Student: The target is a YHS domain protein from the Parcubacteria group.

Target sequence: MEKGVQTRICISGSSDPRYGGLEAYEAARKLGAEIIRQGSVLITGAASGFPFWASMGAKEEGGISIGLSPASSEKEHTDVYRLPLEYMDVIIYTGFGTSGRSMMLGRSADAVIFGCGKMETINEFEVAYHEGKPIGVLEGPWQTDEAIRELINAGRQSGGVVFSSEPEELVRKVHQLVRVNRSLGFVSPL

Starting binder: MEIEVPYLRVRVKFDKVKEGQKETLFEVIRAILEEIEKALDEYYDFDGSPGSSDFLFLFLLLRRR

Co-folded model of the target and the binder:
Amino acid sequence: MEKGVQTRICISGSSDPRYGGLEAYEAARKLGAEIIRQGSVLITGAASGFPFWASMGAKEEGGISIGLSPASSEKEHTDVYRLPLEYMDVIIYTGFGTSGRSMMLGRSADAVIFGCGKMETINEFEVAYHEGKPIGVLEGPWQTDEAIRELINAGRQSGGVVFSSEPEELVRKVHQLVRVNRSLGFVSPL
Amino acid sequence: MEIEVPYLRVRVKFDKVKEGQKETLFEVIRAILEEIEKALDEYYDFDGSPGSSDFLFLFLLLRRR
């Protein structure tokens, strides 16, 4: 295990700030805060909505927040994609659009947590799941978790996927998955 | 700290980075960029050759910090 590089946890969810209401807002902030309390760094797709609220939580705890943008520049980020600049210490402008950014985001993270989201979030789950990435899924009234369970039940691939309705517990479970994955020294479909 | 990433454009804003966090931030950025570079190398059919001159911008910015 390489010393000195902090664990990177990605938060993914709907970019629509109205989706999931106050419950999603509070849950996302708690996720971000707990990632920092566990000694990790937050990464996101530099999106509004659920990832933005996670970034707020991370910064409220004084941690590091990094965004991967689909845009090639700050001007394109703000003017074309209409993405925020706040609560991120670094923004990496990938220039590969939303799909390319999502692939890079999944590859850059040690684990991904999926919260309140729509079809784009579910598609990102499928990519992470097929890559064998440690995954957390936040349960709630937003049906994203139910759709993900259906995908897992229908698929034949195994992977480290944990569920919880409690943000702090979910983050701790995800960190446990990352530690187990590292101690085995290989990626295995379980 | 110097980072060569020929296929990506990267900007770093240090406005609110605490002095004690700068080393951690550079190490994390390097790890992220290395994983992205690996992904691009694995997918040769993916023509992700963004303008390489923009990565000199990140390089110069990081050296000034």

Tutor: All the structures and binding effects we discuss are computed, not measured.

Student: What happens when the binder gets three swaps: valine 17 to isoleucine, valine 28 to glutamine and alanine 31 to serine?

Tutor: This variant is predicted to bind better and becomes the working design. In the first helix, Gln28 keeps valine's packing against target Arg8, Val41 and Ile66, and adds hydrogen bonds to Arg8 and the Gln6 backbone. Ser31 also bonds to Arg8, which alanine only grazed, while Ile17, in a loop, settles against target Asp89. Polar partners plausibly suit that arginine, but no single swap can take the credit.

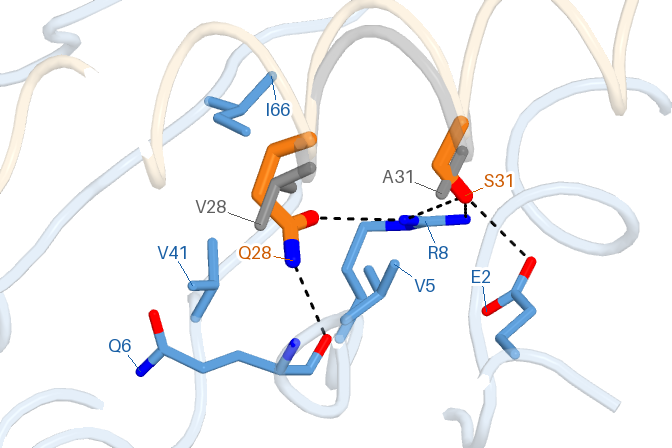
Valine 28 to glutamine and alanine 31 to serine near target Gln6, Arg8, Val41 and Ile66, with old side chains gray, new ones orange and target residues blue. Each close-up shows one of several predicted models, with close polar atoms joined by dashes; the description keeps to bonds found in a majority of the models.

Student: Farther along that helix, what about glutamate 42 to aspartate?

Tutor: The score is essentially unchanged, so Glu42 stays. Both acids form a salt bridge with target Arg107, suggesting that the pairing tolerates a shorter side chain.

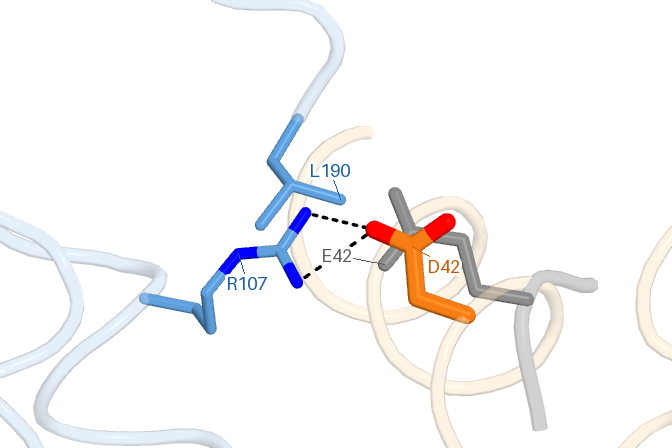
Glutamate 42 to aspartate, with target Arg107 and Leu190.

Student: And arginine 9 to lysine, leucine 25 to tyrosine and alanine 39 to glycine?

Tutor: Together they are predicted to weaken binding greatly, and are dropped. The pose shifts, and position 9, in the binder's second strand, loses its backbone bond to target Tyr93. Tyr25 adds target Asp89 to leucine's contacts with Ile64 and Val90, while Gly39 scarcely reaches target Met104 and Arg107, where alanine packed. Glycine can also loosen a helix, but the causes are entangled.

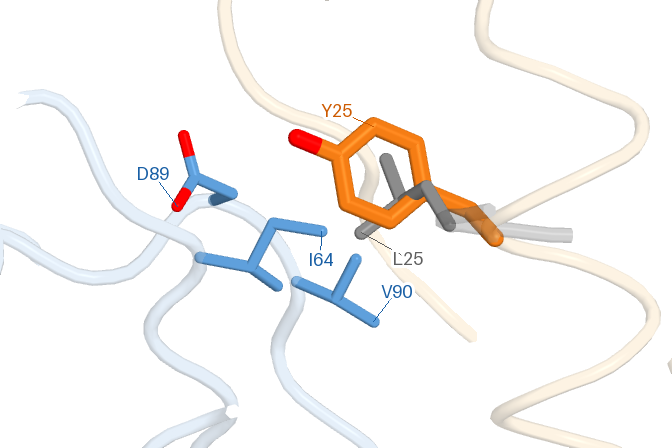
Leucine 25 to tyrosine, with target Ile64, Asp89 and Val90.

Student: In the loop after that strand, how does aspartate 15 to lysine fare?

Tutor: It is predicted to stabilize the complex, and joins the working design. Asp15 had no lasting contact. Lys15 hydrogen-bonds to the backbone of target Leu85, packs against Asp89 and pairs with it backbone to backbone. Removing a negative charge near Asp89 may help. The pose also shifts: binder Arg11 takes over Arg9's backbone bond to target Tyr93, and Lys13 gains a salt bridge with target Glu74.

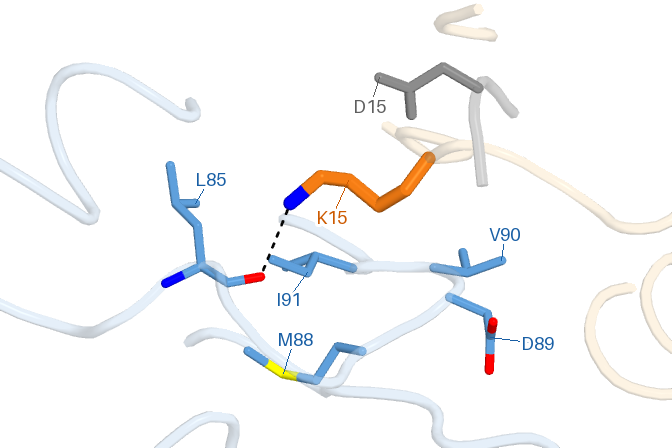
Aspartate 15 to lysine near target Leu85 and Asp89, with the old binder laid onto the new pose.

Student: What comes of glutamate 27 to asparagine, glutamine 28 to phenylalanine and tyrosine 43 to histidine?

Tutor: That variant is far inferior by the score and is set aside. It has no reliable pose, so its contacts cannot be read. Previously, Glu27 brushed target Val5, Tyr43 rested on Met103, and Gln28 bonded to Gln6 and Arg8. Phenylalanine cannot make those side-chain bonds, which is one possible cause.

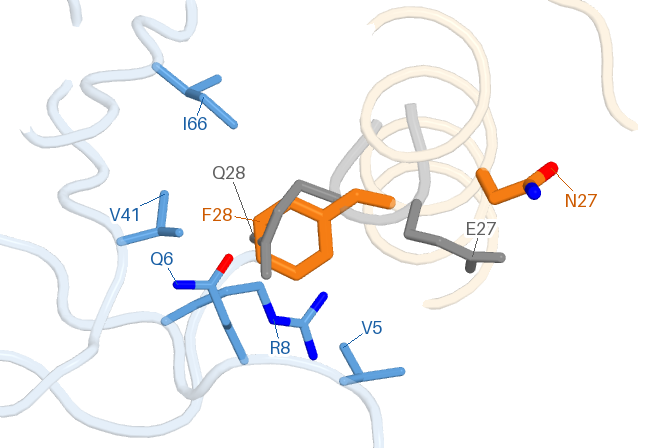
Glutamine 28 to phenylalanine and glutamate 27 to asparagine, with target Val5, Gln6 and Arg8.

Student: How about alanine 39 to valine, in the first helix?

Tutor: Predicted binding stays level, and Ala39 is kept. Valine adds target Met103 to alanine's contacts with Met104 and Arg107, but binder Ile36 loses touch with target Phe96. The gain and loss may cancel.

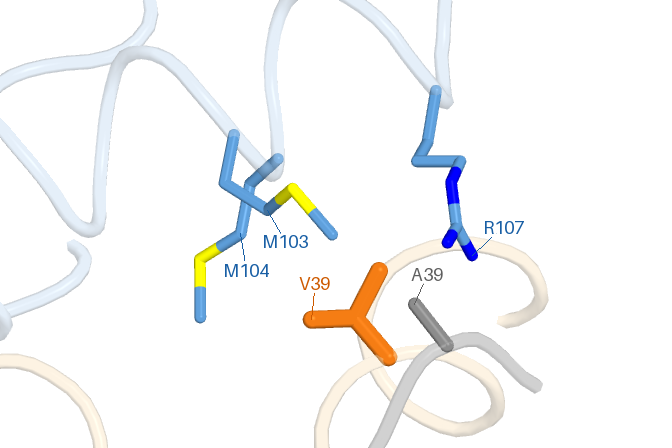
Alanine 39 to valine, with target Met103, Met104 and Arg107.

Student: Back on the strand, what does arginine 11 to serine do?

Tutor: It is predicted to diminish binding, so Arg11 remains. Serine keeps both the backbone bond and the packing with target Tyr93, so the local contacts don't explain the loss. Elsewhere, binder Ile29 comes away from target Ile66 and Ile92, which may signal a looser helix fit.

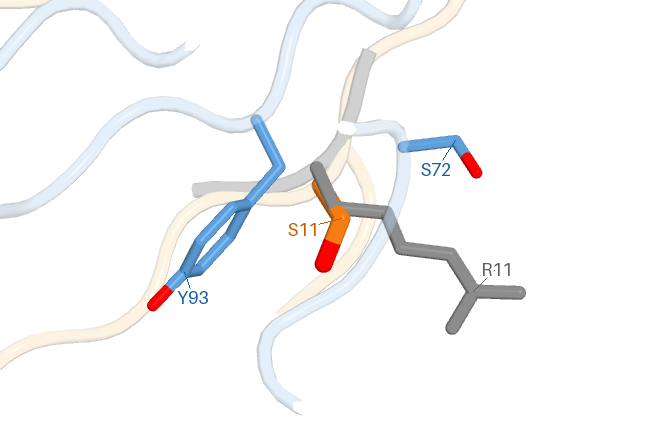
Arginine 11 to serine, with target Ser72 and Tyr93.

Student: Suppose we combine lysine 15 to aspartate, leucine 25 to valine and glutamine 28 to histidine?

Tutor: The combination is predicted to bind worse and is not adopted. In a shifted pose, Asp15 keeps the backbone pairing with target Asp89 but loses the Leu85 bond. Val25 touches target Ile64 instead of Ile66 and Val90. His28 still bonds to target Gln6 and Arg8 but leaves Ile66. Undoing the favorable lysine swap is a reasonable suspect, though this variant cannot isolate it.

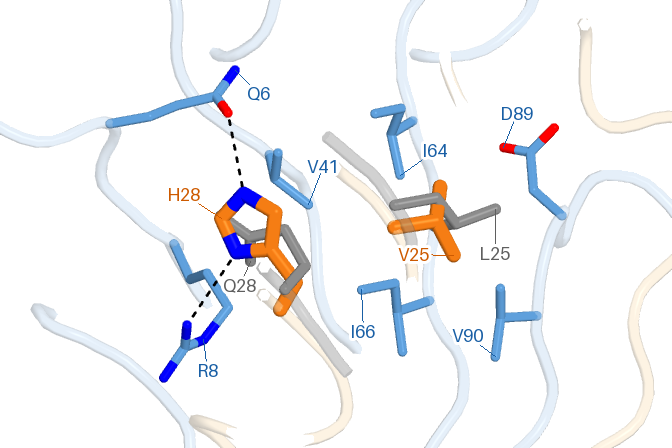
Glutamine 28 to histidine and leucine 25 to valine, with target Gln6, Arg8, Ile64 and Ile66.

Student: In the second helix, what about leucine 60 to phenylalanine?

Tutor: The score hardly moves, and Leu60 stays. Neither residue holds a steady contact with the target here, so the ring apparently adds nothing useful.

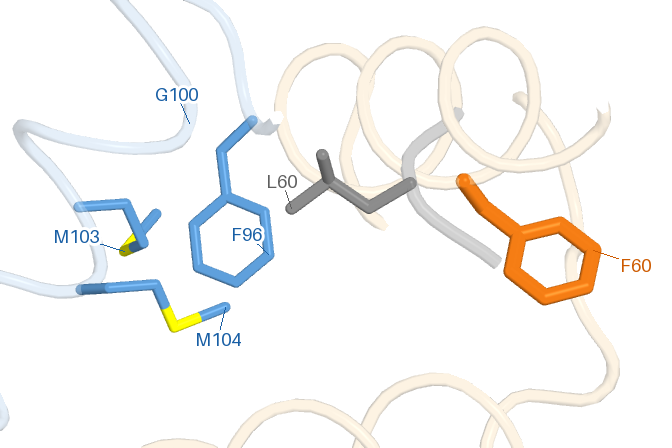
Leucine 60 to phenylalanine, with target Phe96, Met103 and Met104.

Student: What of arginine 11 to glutamate, valine 12 to isoleucine and glutamine 28 to histidine?

Tutor: These swaps are predicted to destabilize the complex, and none is kept. Glu11 retains the backbone bond to target Tyr93 and adds contact with Ser73, while Ile12 lies against target Ile92 as valine did. His28 bonds to target Arg8 but loses the Gln6 bond and Ile66 packing. Binder Ile29 also loses hydrophobic contacts, so the cost could have several sources.

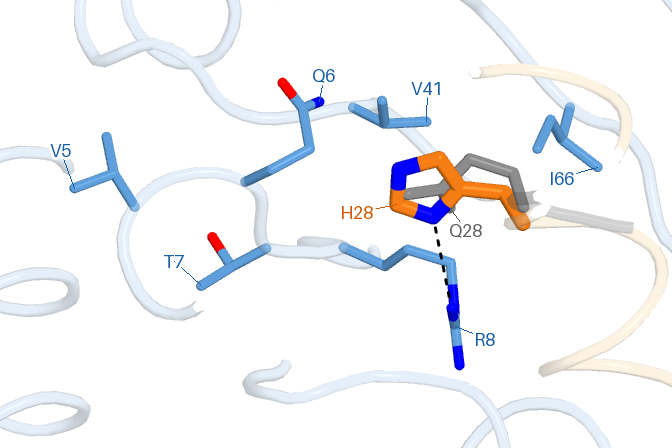
Glutamine 28 to histidine, with target Gln6, Arg8, Val41 and Ile66.

Student: And tyrosine 43 to tryptophan, late in the first helix?

Tutor: The prediction is much weaker binding, so Tyr43 stays. Tryptophan touches target Met104 as well as tyrosine's partner Met103, yet binder Ile29 loses target Ile66. Perhaps the larger ring disturbs how the helix sits, though the contacts hardly explain so large a drop.

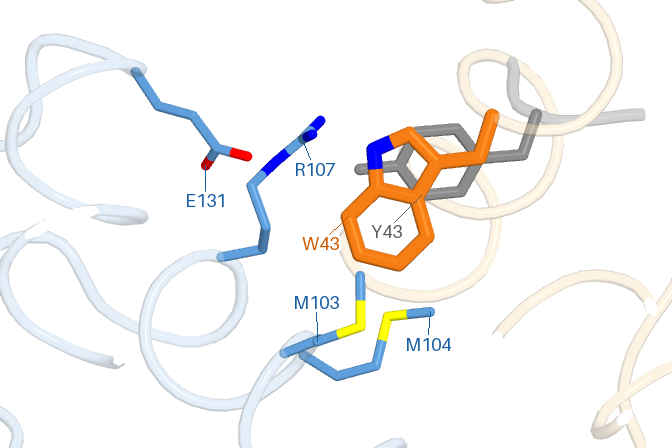
Tyrosine 43 to tryptophan, with target Met103, Met104 and Arg107.

Student: How does lysine 15 to asparagine compare?

Tutor: It is about equal by the score, and the working design keeps lysine. Asparagine preserves the backbone pairing with target Asp89 and bonds to the backbone of Met88 in place of Leu85. A positive charge therefore seems unnecessary, since a neutral hydrogen-bond donor serves as well.

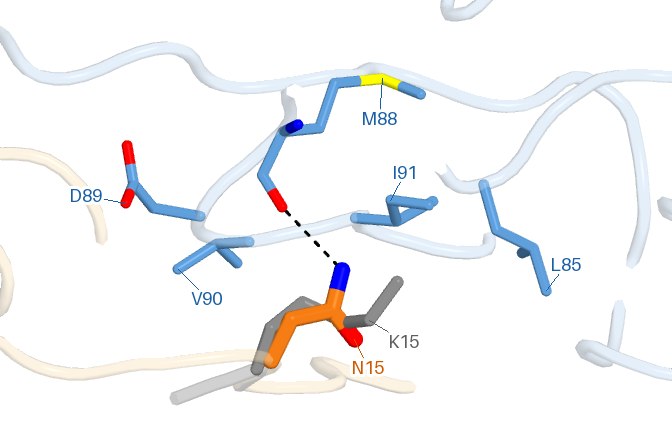
Lysine 15 to asparagine, with target Leu85, Met88 and Asp89.

Student: What about arginine 11 to phenylalanine, leucine 25 to methionine and glutamine 28 to serine?

Tutor: This variant is inferior by the score and is discarded. Phe11 keeps the backbone bond to target Tyr93 but not the packing. Met25 trades target Ile66 for Ile64 and Asp89 while retaining Val90. Ser28 seems too short for glutamine's hydrogen bonds, and binder Ser31 loses its bond to target Arg8 too. That depleted network may contribute, alongside the other swaps.

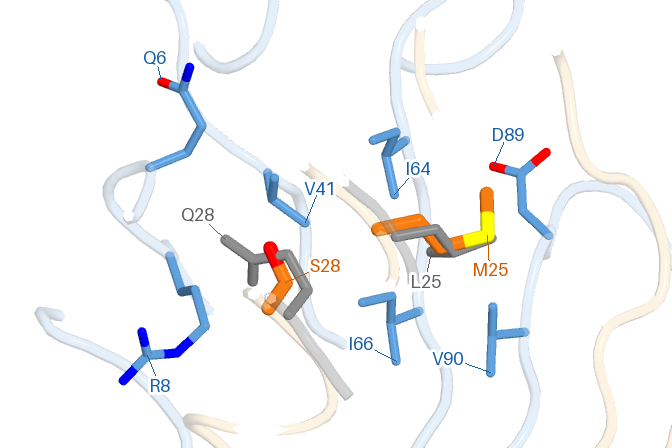
Glutamine 28 to serine and leucine 25 to methionine, with target Arg8, Ile64, Ile66 and Val90.

Student: Does leucine 60 to valine make a difference?

Tutor: It is predicted to weaken binding, so leucine remains. Neither side chain has a steady target contact to explain this. Valine suits helices less well than leucine or phenylalanine, so the cost might lie in the binder's own fold.

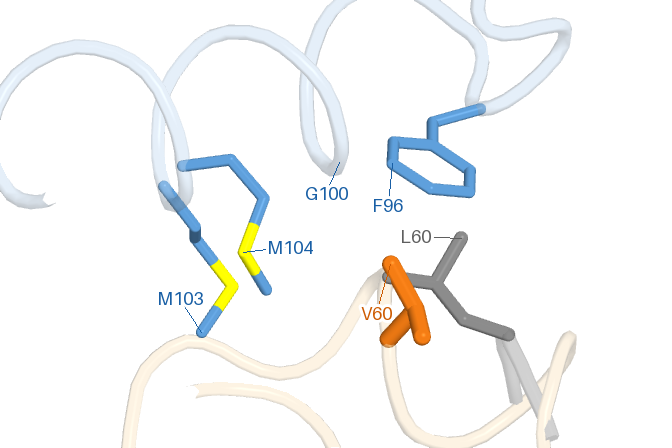
Leucine 60 to valine, with target Phe96, Met103 and Met104.

Student: What follows from arginine 9 to isoleucine, on the strand?

Tutor: Predicted binding falls sharply, and Arg9 is retained. Arginine only skims target Tyr93 and Thr94, and isoleucine makes no stable contact. The effect may be indirect: binder Ile29 loses target Ile66 and Ile92, and binder Tyr43 loses Met103. A residue with little contact can evidently still matter.

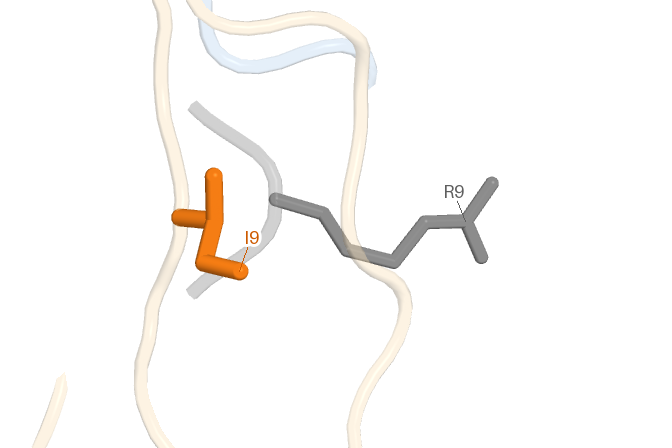
Arginine 9 to isoleucine, with no target residue close enough to be drawn.

Student: And lysine 15 to glutamate, serine 31 to glutamate and arginine 63 to glutamate?

Tutor: The trio is predicted to bind worse and is left out. Glu31 forms a salt bridge with target Arg8, replacing serine's hydrogen bond, and touches Val5. However, Glu15 loses all of lysine's contacts, and Glu63, in the second helix, loses arginine's bond to the target Gly95 backbone. Acidic side chains cannot normally donate such bonds, and those losses may outweigh the bridge.

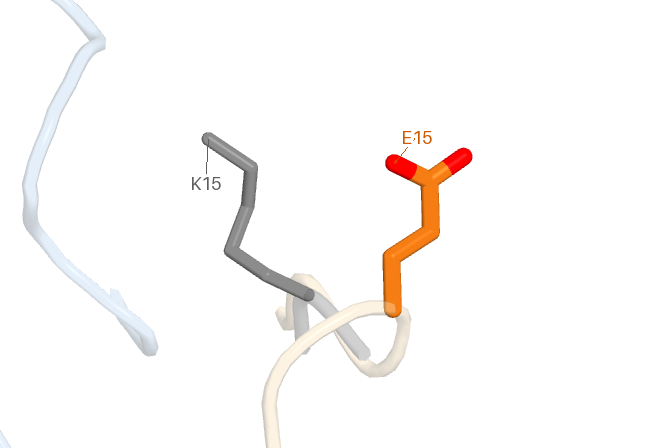
Lysine 15 to glutamate, with the old binder laid onto the new pose and no target residue near enough to be drawn.

Student: What does leucine 25 to valine do by itself?

Tutor: Alone, it is predicted to boost binding, and it enters the working design. Valine packs against target Ile64, whereas leucine reached Ile66 and Val90. A compact side chain may let the helix settle more comfortably, though the contacts don't establish that. The earlier loss with Val25 therefore probably came from its companion swaps or their combination.

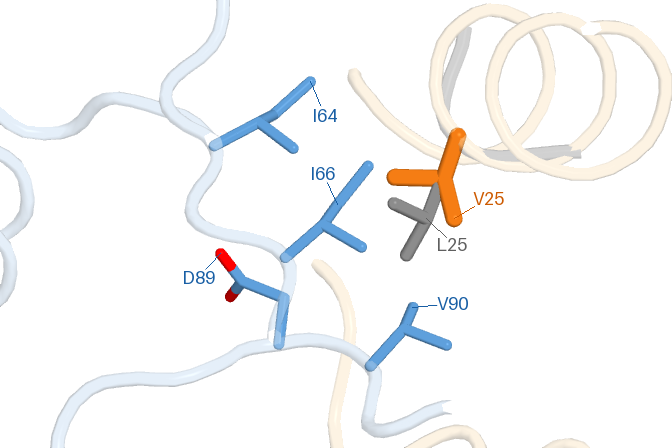
Leucine 25 to valine, with target Ile64, Ile66 and Val90.

Student: What about arginine 11 to aspartate?

Tutor: It is predicted to diminish binding, so arginine stays. Aspartate preserves the backbone bond and packing with target Tyr93, but binder Val10 loses target Thr94, Lys15 loses its Leu85 bond, and Gln28 stops packing against Arg8. New contacts, including a salt bridge from Lys15 to target Glu74, apparently don't compensate. As with serine, keeping the backbone bond is not enough.

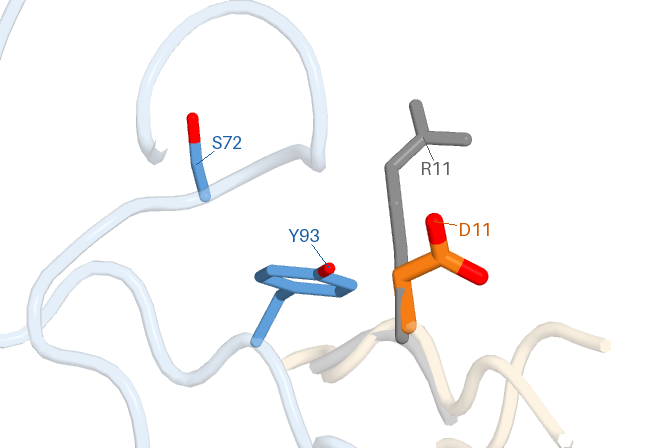
Arginine 11 to aspartate, with target Ser72 and Tyr93.

Student: Which design is best overall?

Tutor: The working design carrying Lys15, Ile17, Val25, Gln28 and Ser31. It is predicted to bind far better than the starting binder, and its modelled interface is confident.

Final sequence: MEIEVPYLRVRVKFKKIKEGQKETVFEQIRSILEEIEKALDEYYDFDGSPGSSDFLFLFLLLRRR

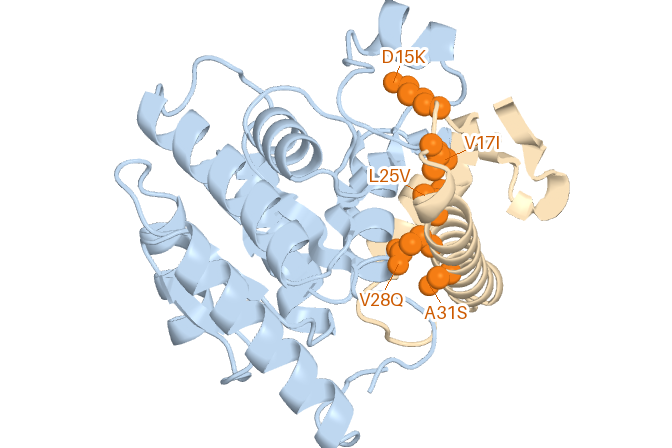
The whole final complex, with the target pale blue, the binder pale orange and side chains that differ from the start as orange spheres.

Student: So what does this target want from a binder?

Tutor: The predictions favor a strand paired along the target's edge, with backbone bonds from binder Arg11, Lys13 and Lys15 to target Tyr93, Ile91 and Asp89. Position 15 suits a side-chain donor, lysine or asparagine, and Lys13 complements target Glu74.

They also favor a helix laying hydrophobic residues on the target: compact Val25 on Ile64, Ile29 and Ile32 on Ile66 and Ile92, and Ile36 and Leu40 on Phe96. Polar groups meet the target's arginines, with Gln28 and Ser31 at Arg8 and either acid at position 42 beside Arg107.

They argue against replacing the binder's Arg9 or Arg11, and against tryptophan at 43 or valine at 60. Acids at 15 look unfavorable too, as does giving up Gln28, although the evidence at 28 comes only from combined swaps.